# Editing a nanobody against a HicA family toxin

The target is a type II toxin-antitoxin system HicA family toxin from a Chloroflexota bacterium.

Target sequence: MDQPIRYRALLELVPHYGVFEDPRRGKGSERLWIRQLPDGSKRSIPVTCHHTGDVVGVGLVKAIRRRLLLTEKDGVPDEEFYARK

Starting nanobody, numbered sequentially rather than by an antibody scheme: QVQLVESGGGLVQPGGSLRLSCAASGFTFDDFTMGWYRQAPGKQRELVARFITDVEPSYADSVKGRFTISGDNAKNTVYLQMNSLKPEDTAVYYCNALPTVTSADSDDYDYWGQGTQVTVSS

Predicted complex (target, then binder):
């Protein structure tokens, strides 16, 4: 079950799955996160963070997981995803 | 071709309301992120509201409680309802679209409309 998570925890977690910030993007607190898949396609979602201690709400966490293919169906168990908090 | 068509801008008195629309065409997508940005004279473009399918909308602090973003997935259209308008809301409003999936050979990451002028003046 998805739950809120601190932005810093996401920043430590998502590179493990090949997610990176688009170096050609980023204005102020807005970032574009990209995951390149083996089939050559890219998955992306914009993420806004003012402070790394901010809590990312459940809705955005679910969207991040779904859009970047980081759900349980995609092979990333909730226990693993939320282990770092 | 991807196109974003904005409408609904205009001149309105303080306290009034306007509804902006942004119709997207020219791409097929599973999900998308839509946003309204604005740029006032002499200021940088700023995010006003963001709509992500199945996510609660987010808003700039300056518009919370007055503006509402909503979507019609069947029409690929996003709306911005602007109530209790103030002179400080005067700006060119831009629609932005970011498809979730892009091919490796695409140079276009997101798309912008041409902008629609909103003027709040007595």
């Amino acid at each position: 079950m998805d739950q809120p998570i601190r932005y810093r925890a996401l920043l430590e977690l998502v590179p493990h799955y090949g997610v990176f910030e688009d170096p050609r993007r980023g204005k102020g607190s807005e970032r574009l996160w990209i995951r390149q898949l083996p089939d050559g396609s890219k998955r992306s979602i914009p993420v806004t963070c003012h402070h790394t201690g901010d809590v990312v709400g459940v809705g955005l966490v679910k969207a991040i997981r779904r859009r970047l293919l980081l759900t349980e169906k995609d092979g990333v168990p909730d226990e693993e995803f939320y282990a770092r908090k | 071709q991807v196109q974003l068509v904005e409408s609904g801008g205009g001149l309105v008195q303080p306290g009034g309301s306007l509804r902006l629309s942004c119709a997207a065409s020219g791409f097929t997508f599973d999900d998308f992120t839509m946003g309204w940005y604005r740029q006032a004279p002499g200021k940088q473009r700023e995010l006003v509201a963001r709509f992500i399918t199945d996510v609660e909308p987010s808003y700039a602090d300056s518009v919370k409680g007055r503006f509402t973003i909503s979507g019609d997935n069947a029409k690929n259209t996003v709306y911005l309802q602007m109530n209790s308008l103030k002179p400080e809301d005067t700006a060119v409003y831009y629609c932005n679209a970011l498809p979730t999936v892009t091919s490796a050979d695409s140079d276009d990451y997101d798309y912008w409309g041409q902008g629609t002028q909103v003027t709040v003046s007595s």

Every structure and binding outcome here is a computer prediction, and none has been measured.

## D31L + T53L + L98D + Y109F

How does this mutant compare with the starting nanobody? The model finds it less likely to bind and cannot place it confidently. Binder Leu98 rested against target Pro46, a nonpolar surface that may suit charged aspartate poorly. The other edited positions had little or no contact.

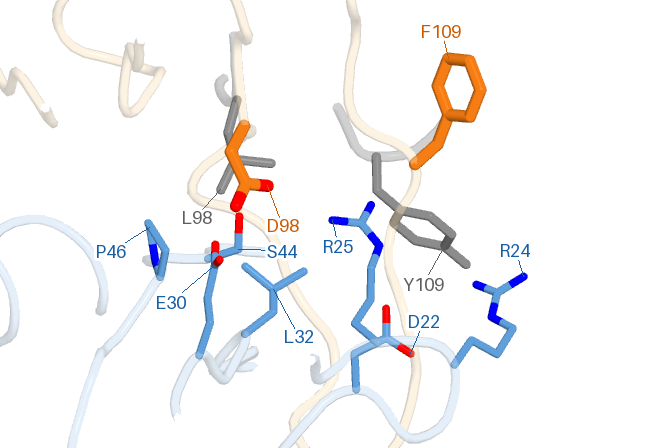
L98D and Y109F laid onto the earlier pose near target Pro46 and Arg24, with old side chains gray, new ones orange and target residues blue. Throughout, dashed lines are the polar contacts of just the one model drawn; the description keeps to bonds found in a majority of the models.

## R50K + I52T + L98G + S103A

What do these smaller side chains do? Predicted binding becomes less likely, with no reliable pose. Lysine keeps the charge that paired binder Arg50 with target Glu30, but has less reach. Glycine leaves position 98 no side chain to cover target Pro46.

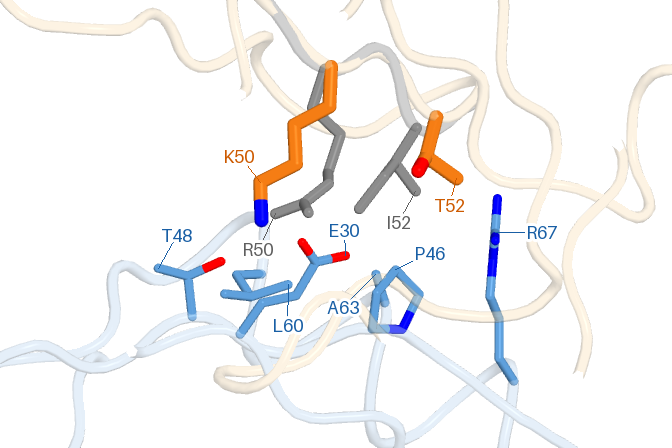
R50K and I52T laid onto the earlier pose, with target Glu30, Pro46 and Leu60.

## F32E + L98E + T100E + A104Y

Can the binder take these glutamates and a tyrosine? By the model, the mutant is less likely to bind, and its placement is uncertain. Charge replaces the Leu98 and Thr100 side chains that lay against target Pro46 and Arg67, while tyrosine may crowd target Gly40.

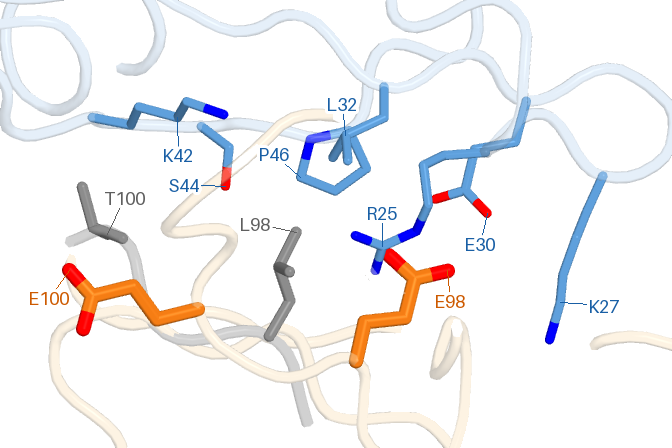
L98E and T100E with target Lys42, Ser44 and Pro46.

## R50T + Y109H

How does this pair fare? It is predicted to be less likely to bind and finds no dependable pose. Threonine cannot reproduce Arg50's salt bridge to target Glu30, a plausible cause since binder Tyr109 only grazed the target.

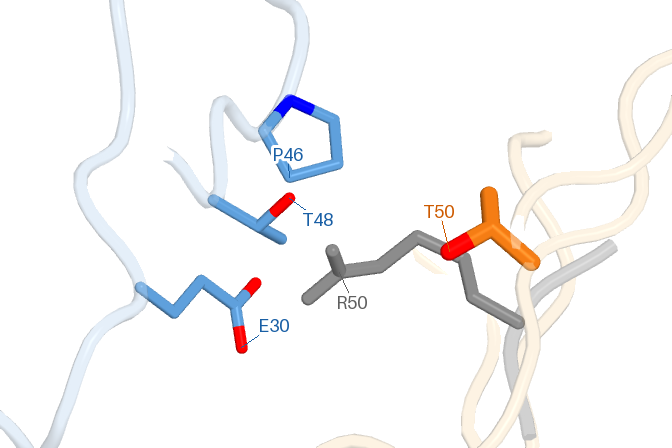
R50T with target Glu30, Pro46 and Thr48.

## D31R + I52H + T100K + D110Y

What happens as the binder grows more positive? Binding looks less likely to the model, which settles on no pose. Tyrosine removes the charge that paired Asp110 with target Arg25, and lysine at 100 could be repelled by target Arg67.

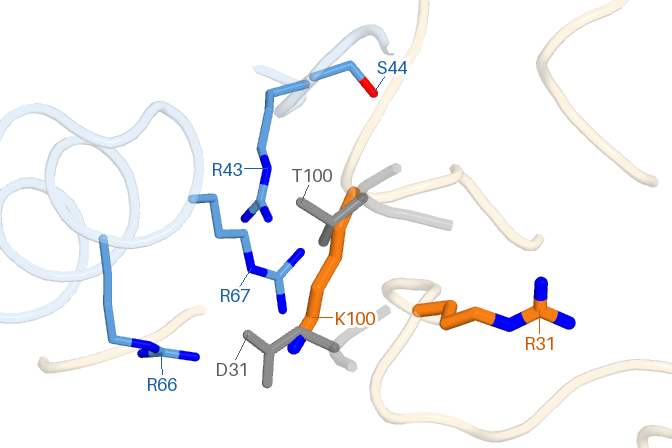
T100K and D31R laid onto the earlier pose, with target Arg43, Arg66 and Arg67.

## V55L + T100Q + V101W + A104Y

Is there room for larger residues? This mutant is less likely to bind, by the model, and has no trustworthy pose. Binder Val55 sat against target Gly59 and Leu60, while Thr100, Val101 and Ala104 followed the target's Gly40–Ser44 strand. Extra bulk may disturb either fit.

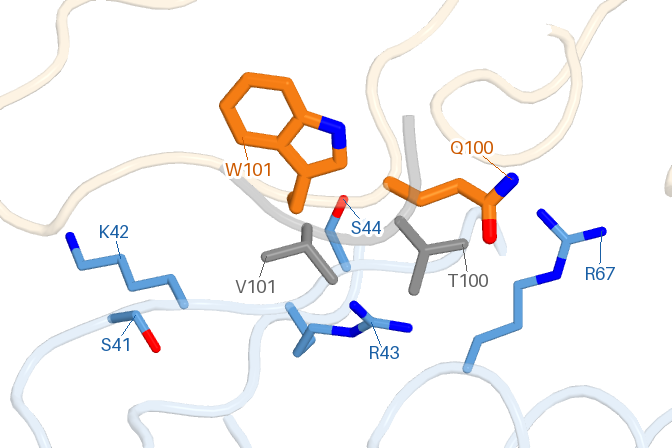
T100Q and V101W with target Arg43, Ser44 and Arg67.

## D30E + F32G + A104P + D105G

What comes of adding glycines, a proline and a glutamate? The model rates this mutant more likely to bind, making it the best design so far. Binder Gly32 keeps the backbone hydrogen bond to target Arg67. Pro104 gives up alanine's backbone bond to target Gly40 but packs against both Gly40 and Ser41, and binder Asp107 gains a salt bridge to target Lys42. Proline may steady the CDR3 loop, though no edit is tested alone.

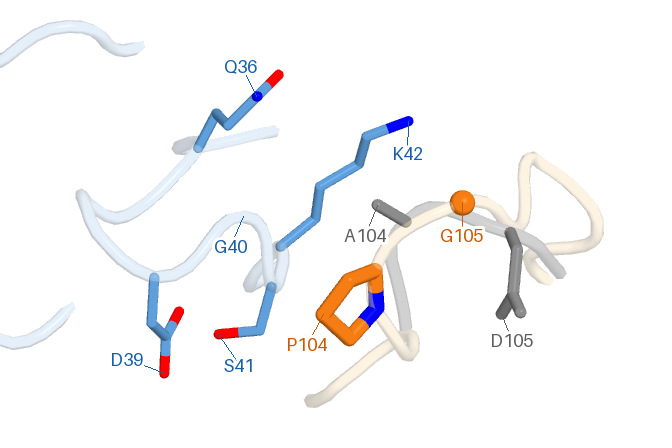
A104P and D105G with target Asp39, Gly40 and Ser41.

## V101N + S103D + S106T + D110I

How do these CDR3 edits play out? They leave the binder less likely to bind in the prediction. Asn101 only brushes target Arg43, where valine packed. Ile110 still touches target Arg25 but cannot form aspartate's salt bridge.

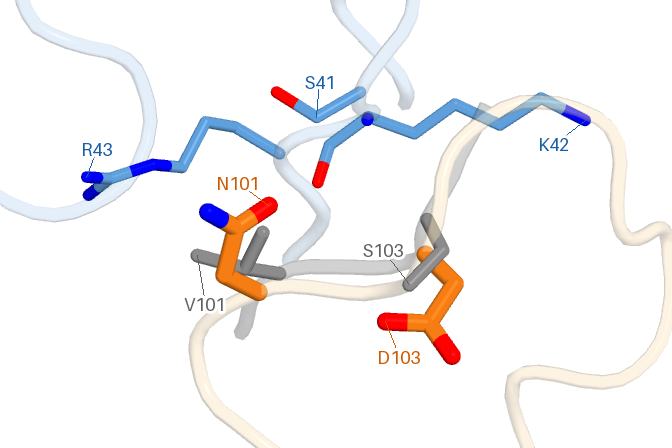
V101N and S103D with target Ser41, Lys42 and Arg43.

## I52V + V55T + T100D + T102K

What about trimming CDR2 and adding charges to CDR3? The mutant is far less likely to bind, by the model, with no convincing pose. Binder Thr100 and Thr102 made backbone bonds to target Ser44 and Lys42, and a lysine beside Lys42 may upset that pairing. The CDR2 edits also reduce the nonpolar surface facing target Pro46 and Leu60.

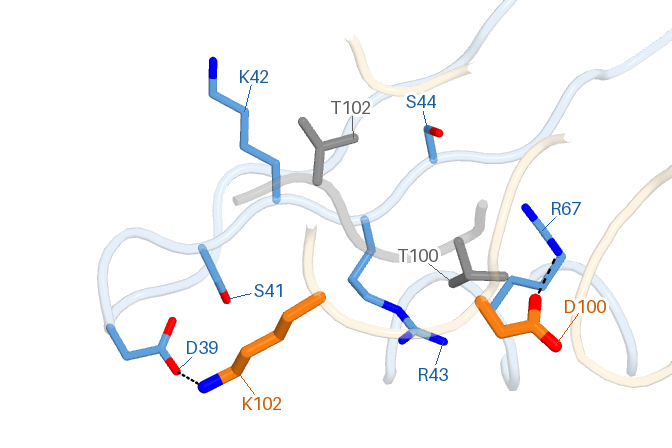
T100D and T102K with target Lys42, Arg43 and Ser44.

## V55T + L98F + T100R + Y109L

Where does this combination land? The model judges it less likely to bind. Arg100 loses threonine's backbone bond to target Ser44 and sits near the like-charged target Arg43. Binder Tyr109 had come to cover target Asp22, Arg24, Leu32, Ile34 and Lys42, whereas leucine reaches only Leu32. Thr55 loses target Leu60, although Phe98 keeps leucine's packing.

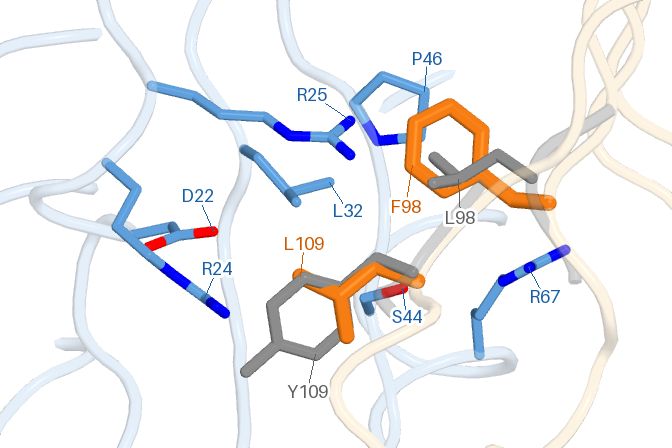
Y109L and L98F with target Arg24, Leu32 and Pro46.

## I52A + D107Y

What does this double edit do? Binding is predicted to be less likely, and the pose becomes uncertain. Alanine is probably too short to reach target Pro46 as Ile52 did, and tyrosine cannot supply Asp107's salt bridge to target Lys42.

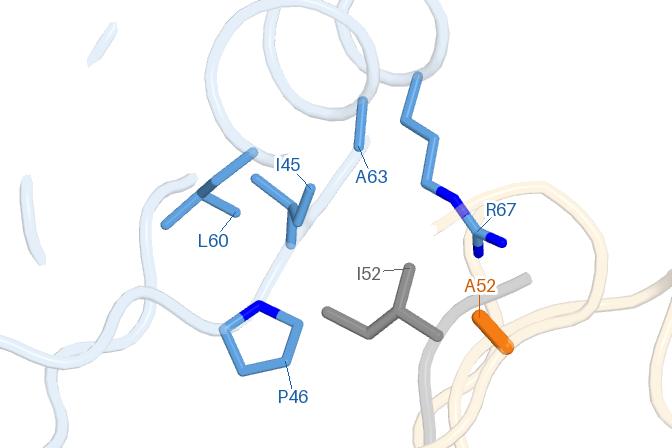
I52A with target Ile45, Pro46 and Leu60.

## T102I + D110E

How much can these two substitutions matter? By the model, the mutant is far more likely to bind, and it becomes the best design so far. Ile102 keeps the backbone bond to target Lys42 and adds packing, plausibly along lysine's hydrocarbon stem. The longer Glu110 retains the salt bridge to target Arg25. Elsewhere, binder Leu47 meets target Glu30 and Ser58 bonds to target Thr48, while Asp107's salt bridge disappears. The credit cannot be divided between the edits.

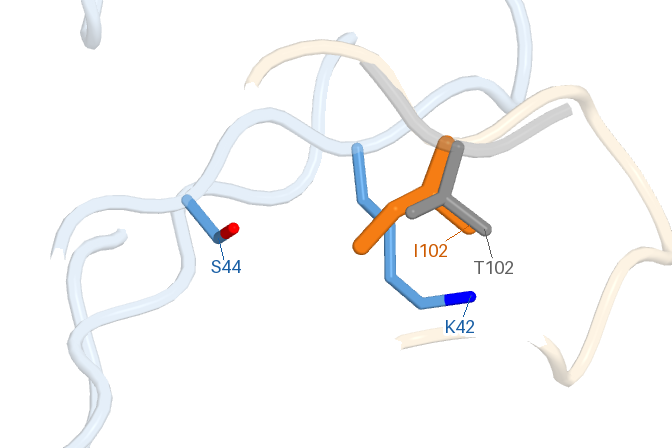
T102I with target Lys42 and Ser44.

## S58K + T100A + V101N + D107R

What follows from this set? The model considers it far less likely to bind. Lys58 loses serine's hydrogen bond to target Thr48, and Ala100 loses threonine's to target Arg67. Arg107 gains a backbone bond to target Arg24 but brings like charges together. Binder Val55 also leaves target Gly59 and Leu60.

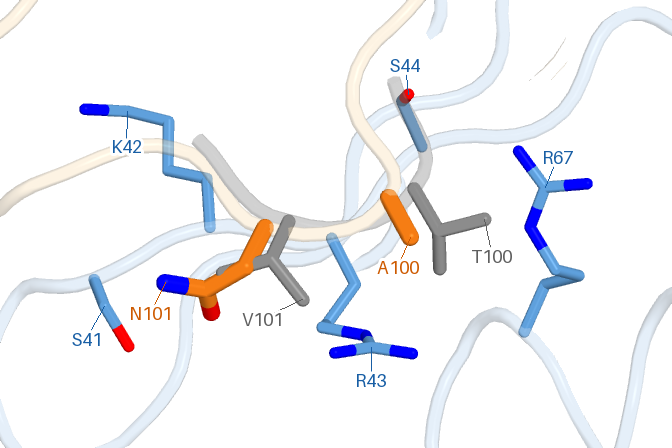
T100A and V101N with target Arg43, Ser44 and Arg67.

## T33A + T53D + L98I + S103P

How does the binder respond here? It is more likely to bind, according to the model, and this is now the best design so far. Ala33 still touches target Pro46, and Ile98 stays against target Leu32 and Pro46. Asp53 and Pro103 make only glancing contact. Binder Ile52 gains target Ile45 and Ser106 makes a backbone bond to target Lys42, so the benefit may be indirect.

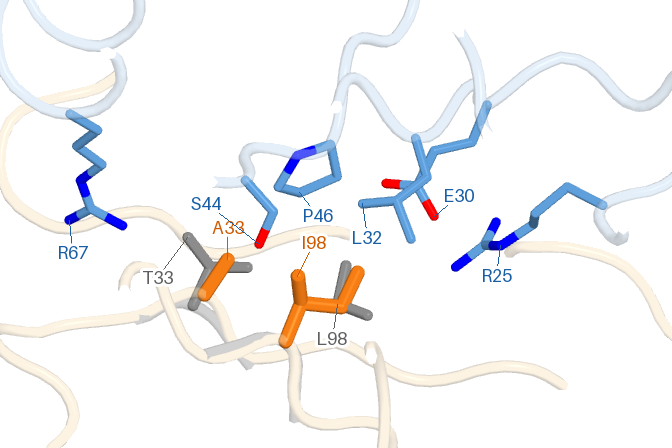
L98I and T33A with target Leu32, Pro46 and Arg67.

## T28A + D53T + P57T + P99L

What if two prolines go, along with Thr28 and Asp53? The prediction is that binding becomes less likely. Contacts explain little: Leu99 keeps the backbone bond to target Ser44, and the other sites scarcely meet the target. Losing prolines might loosen the loops.

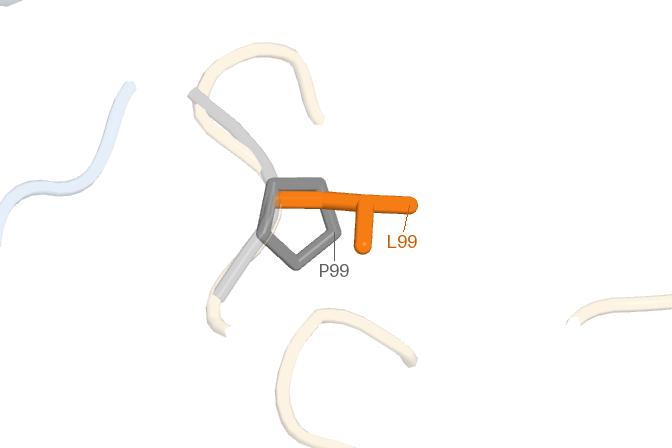
P99L, with no target residue close enough to be drawn.

## R50Y + S58Q

How do these CDR2 edits compare? The resulting mutant is less likely to bind, by the model. Tyr50 still covers target Pro46 and removes a like-charge encounter with target Arg25, but forfeits the salt bridge to target Glu30. Gln58 loses serine's hold on target Thr48.

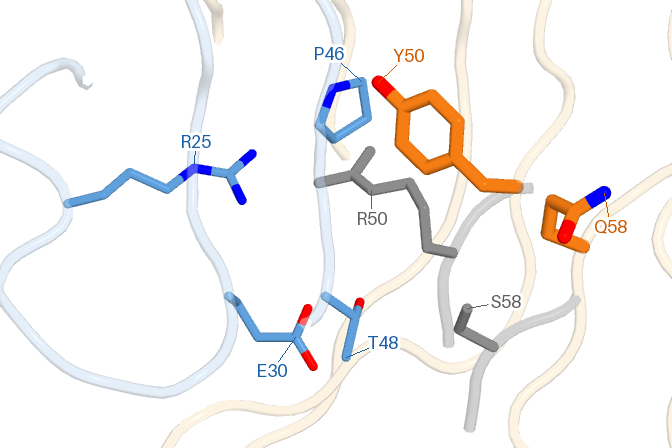
R50Y and S58Q with target Glu30, Pro46 and Thr48.

## What this target wants from a binder

The best design overall carries D30E + F32G + A104P + D105G, then T102I + D110E, then T33A + T53D + L98I + S103P. The model places it confidently and finds it far more likely to bind than the starting nanobody.

Final sequence: QVQLVESGGGLVQPGGSLRLSCAASGFTFEDGAMGWYRQAPGKQRELVARFIDDVEPSYADSVKGRFTISGDNAKNTVYLQMNSLKPEDTAVYYCNAIPTVIPPGSDDYEYWGQGTQVTVSS

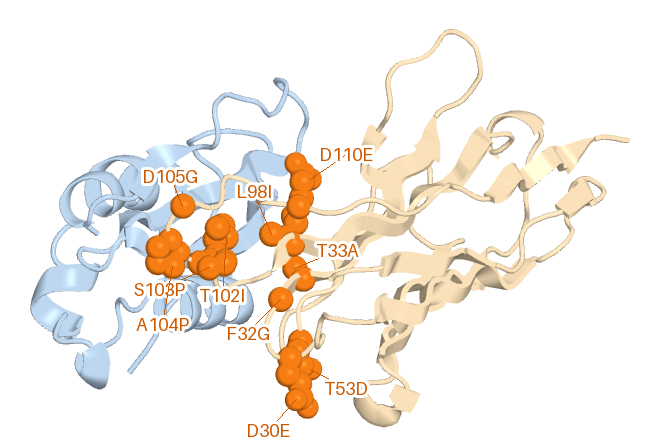
The final complex, with the target pale blue, the binder pale orange and side chains that differ from the start as orange spheres.

The predictions favor a CDR3 that follows the target's strand, with binder Thr100 and Ile102 bonding backbone to backbone with target Ser44 and Lys42. They favor nonpolar side chains at binder Ala33, Ile52 and Ile98 around target Pro46, and at Val55 against target Gly59 and Leu60. Binder Val101 and Pro104 pack along the strand, and aromatic Tyr109 covers the patch around target Leu32 and Ile34.

The favored polar contacts pair binder Arg50 with target Glu30, an acid at binder 110 with target Arg25, and the small binder Ser58 with target Thr48. Target Arg67 takes hydrogen bonds from binder Thr100 and the Gly32 backbone.

The model's results argue against replacing binder Arg50 or Thr100, putting an acid at 98, shrinking Ile52, or adding positive charge near the target's arginines and Lys42. Because every mutant combines edits, these are patterns across designs, and no single substitution's effect is established.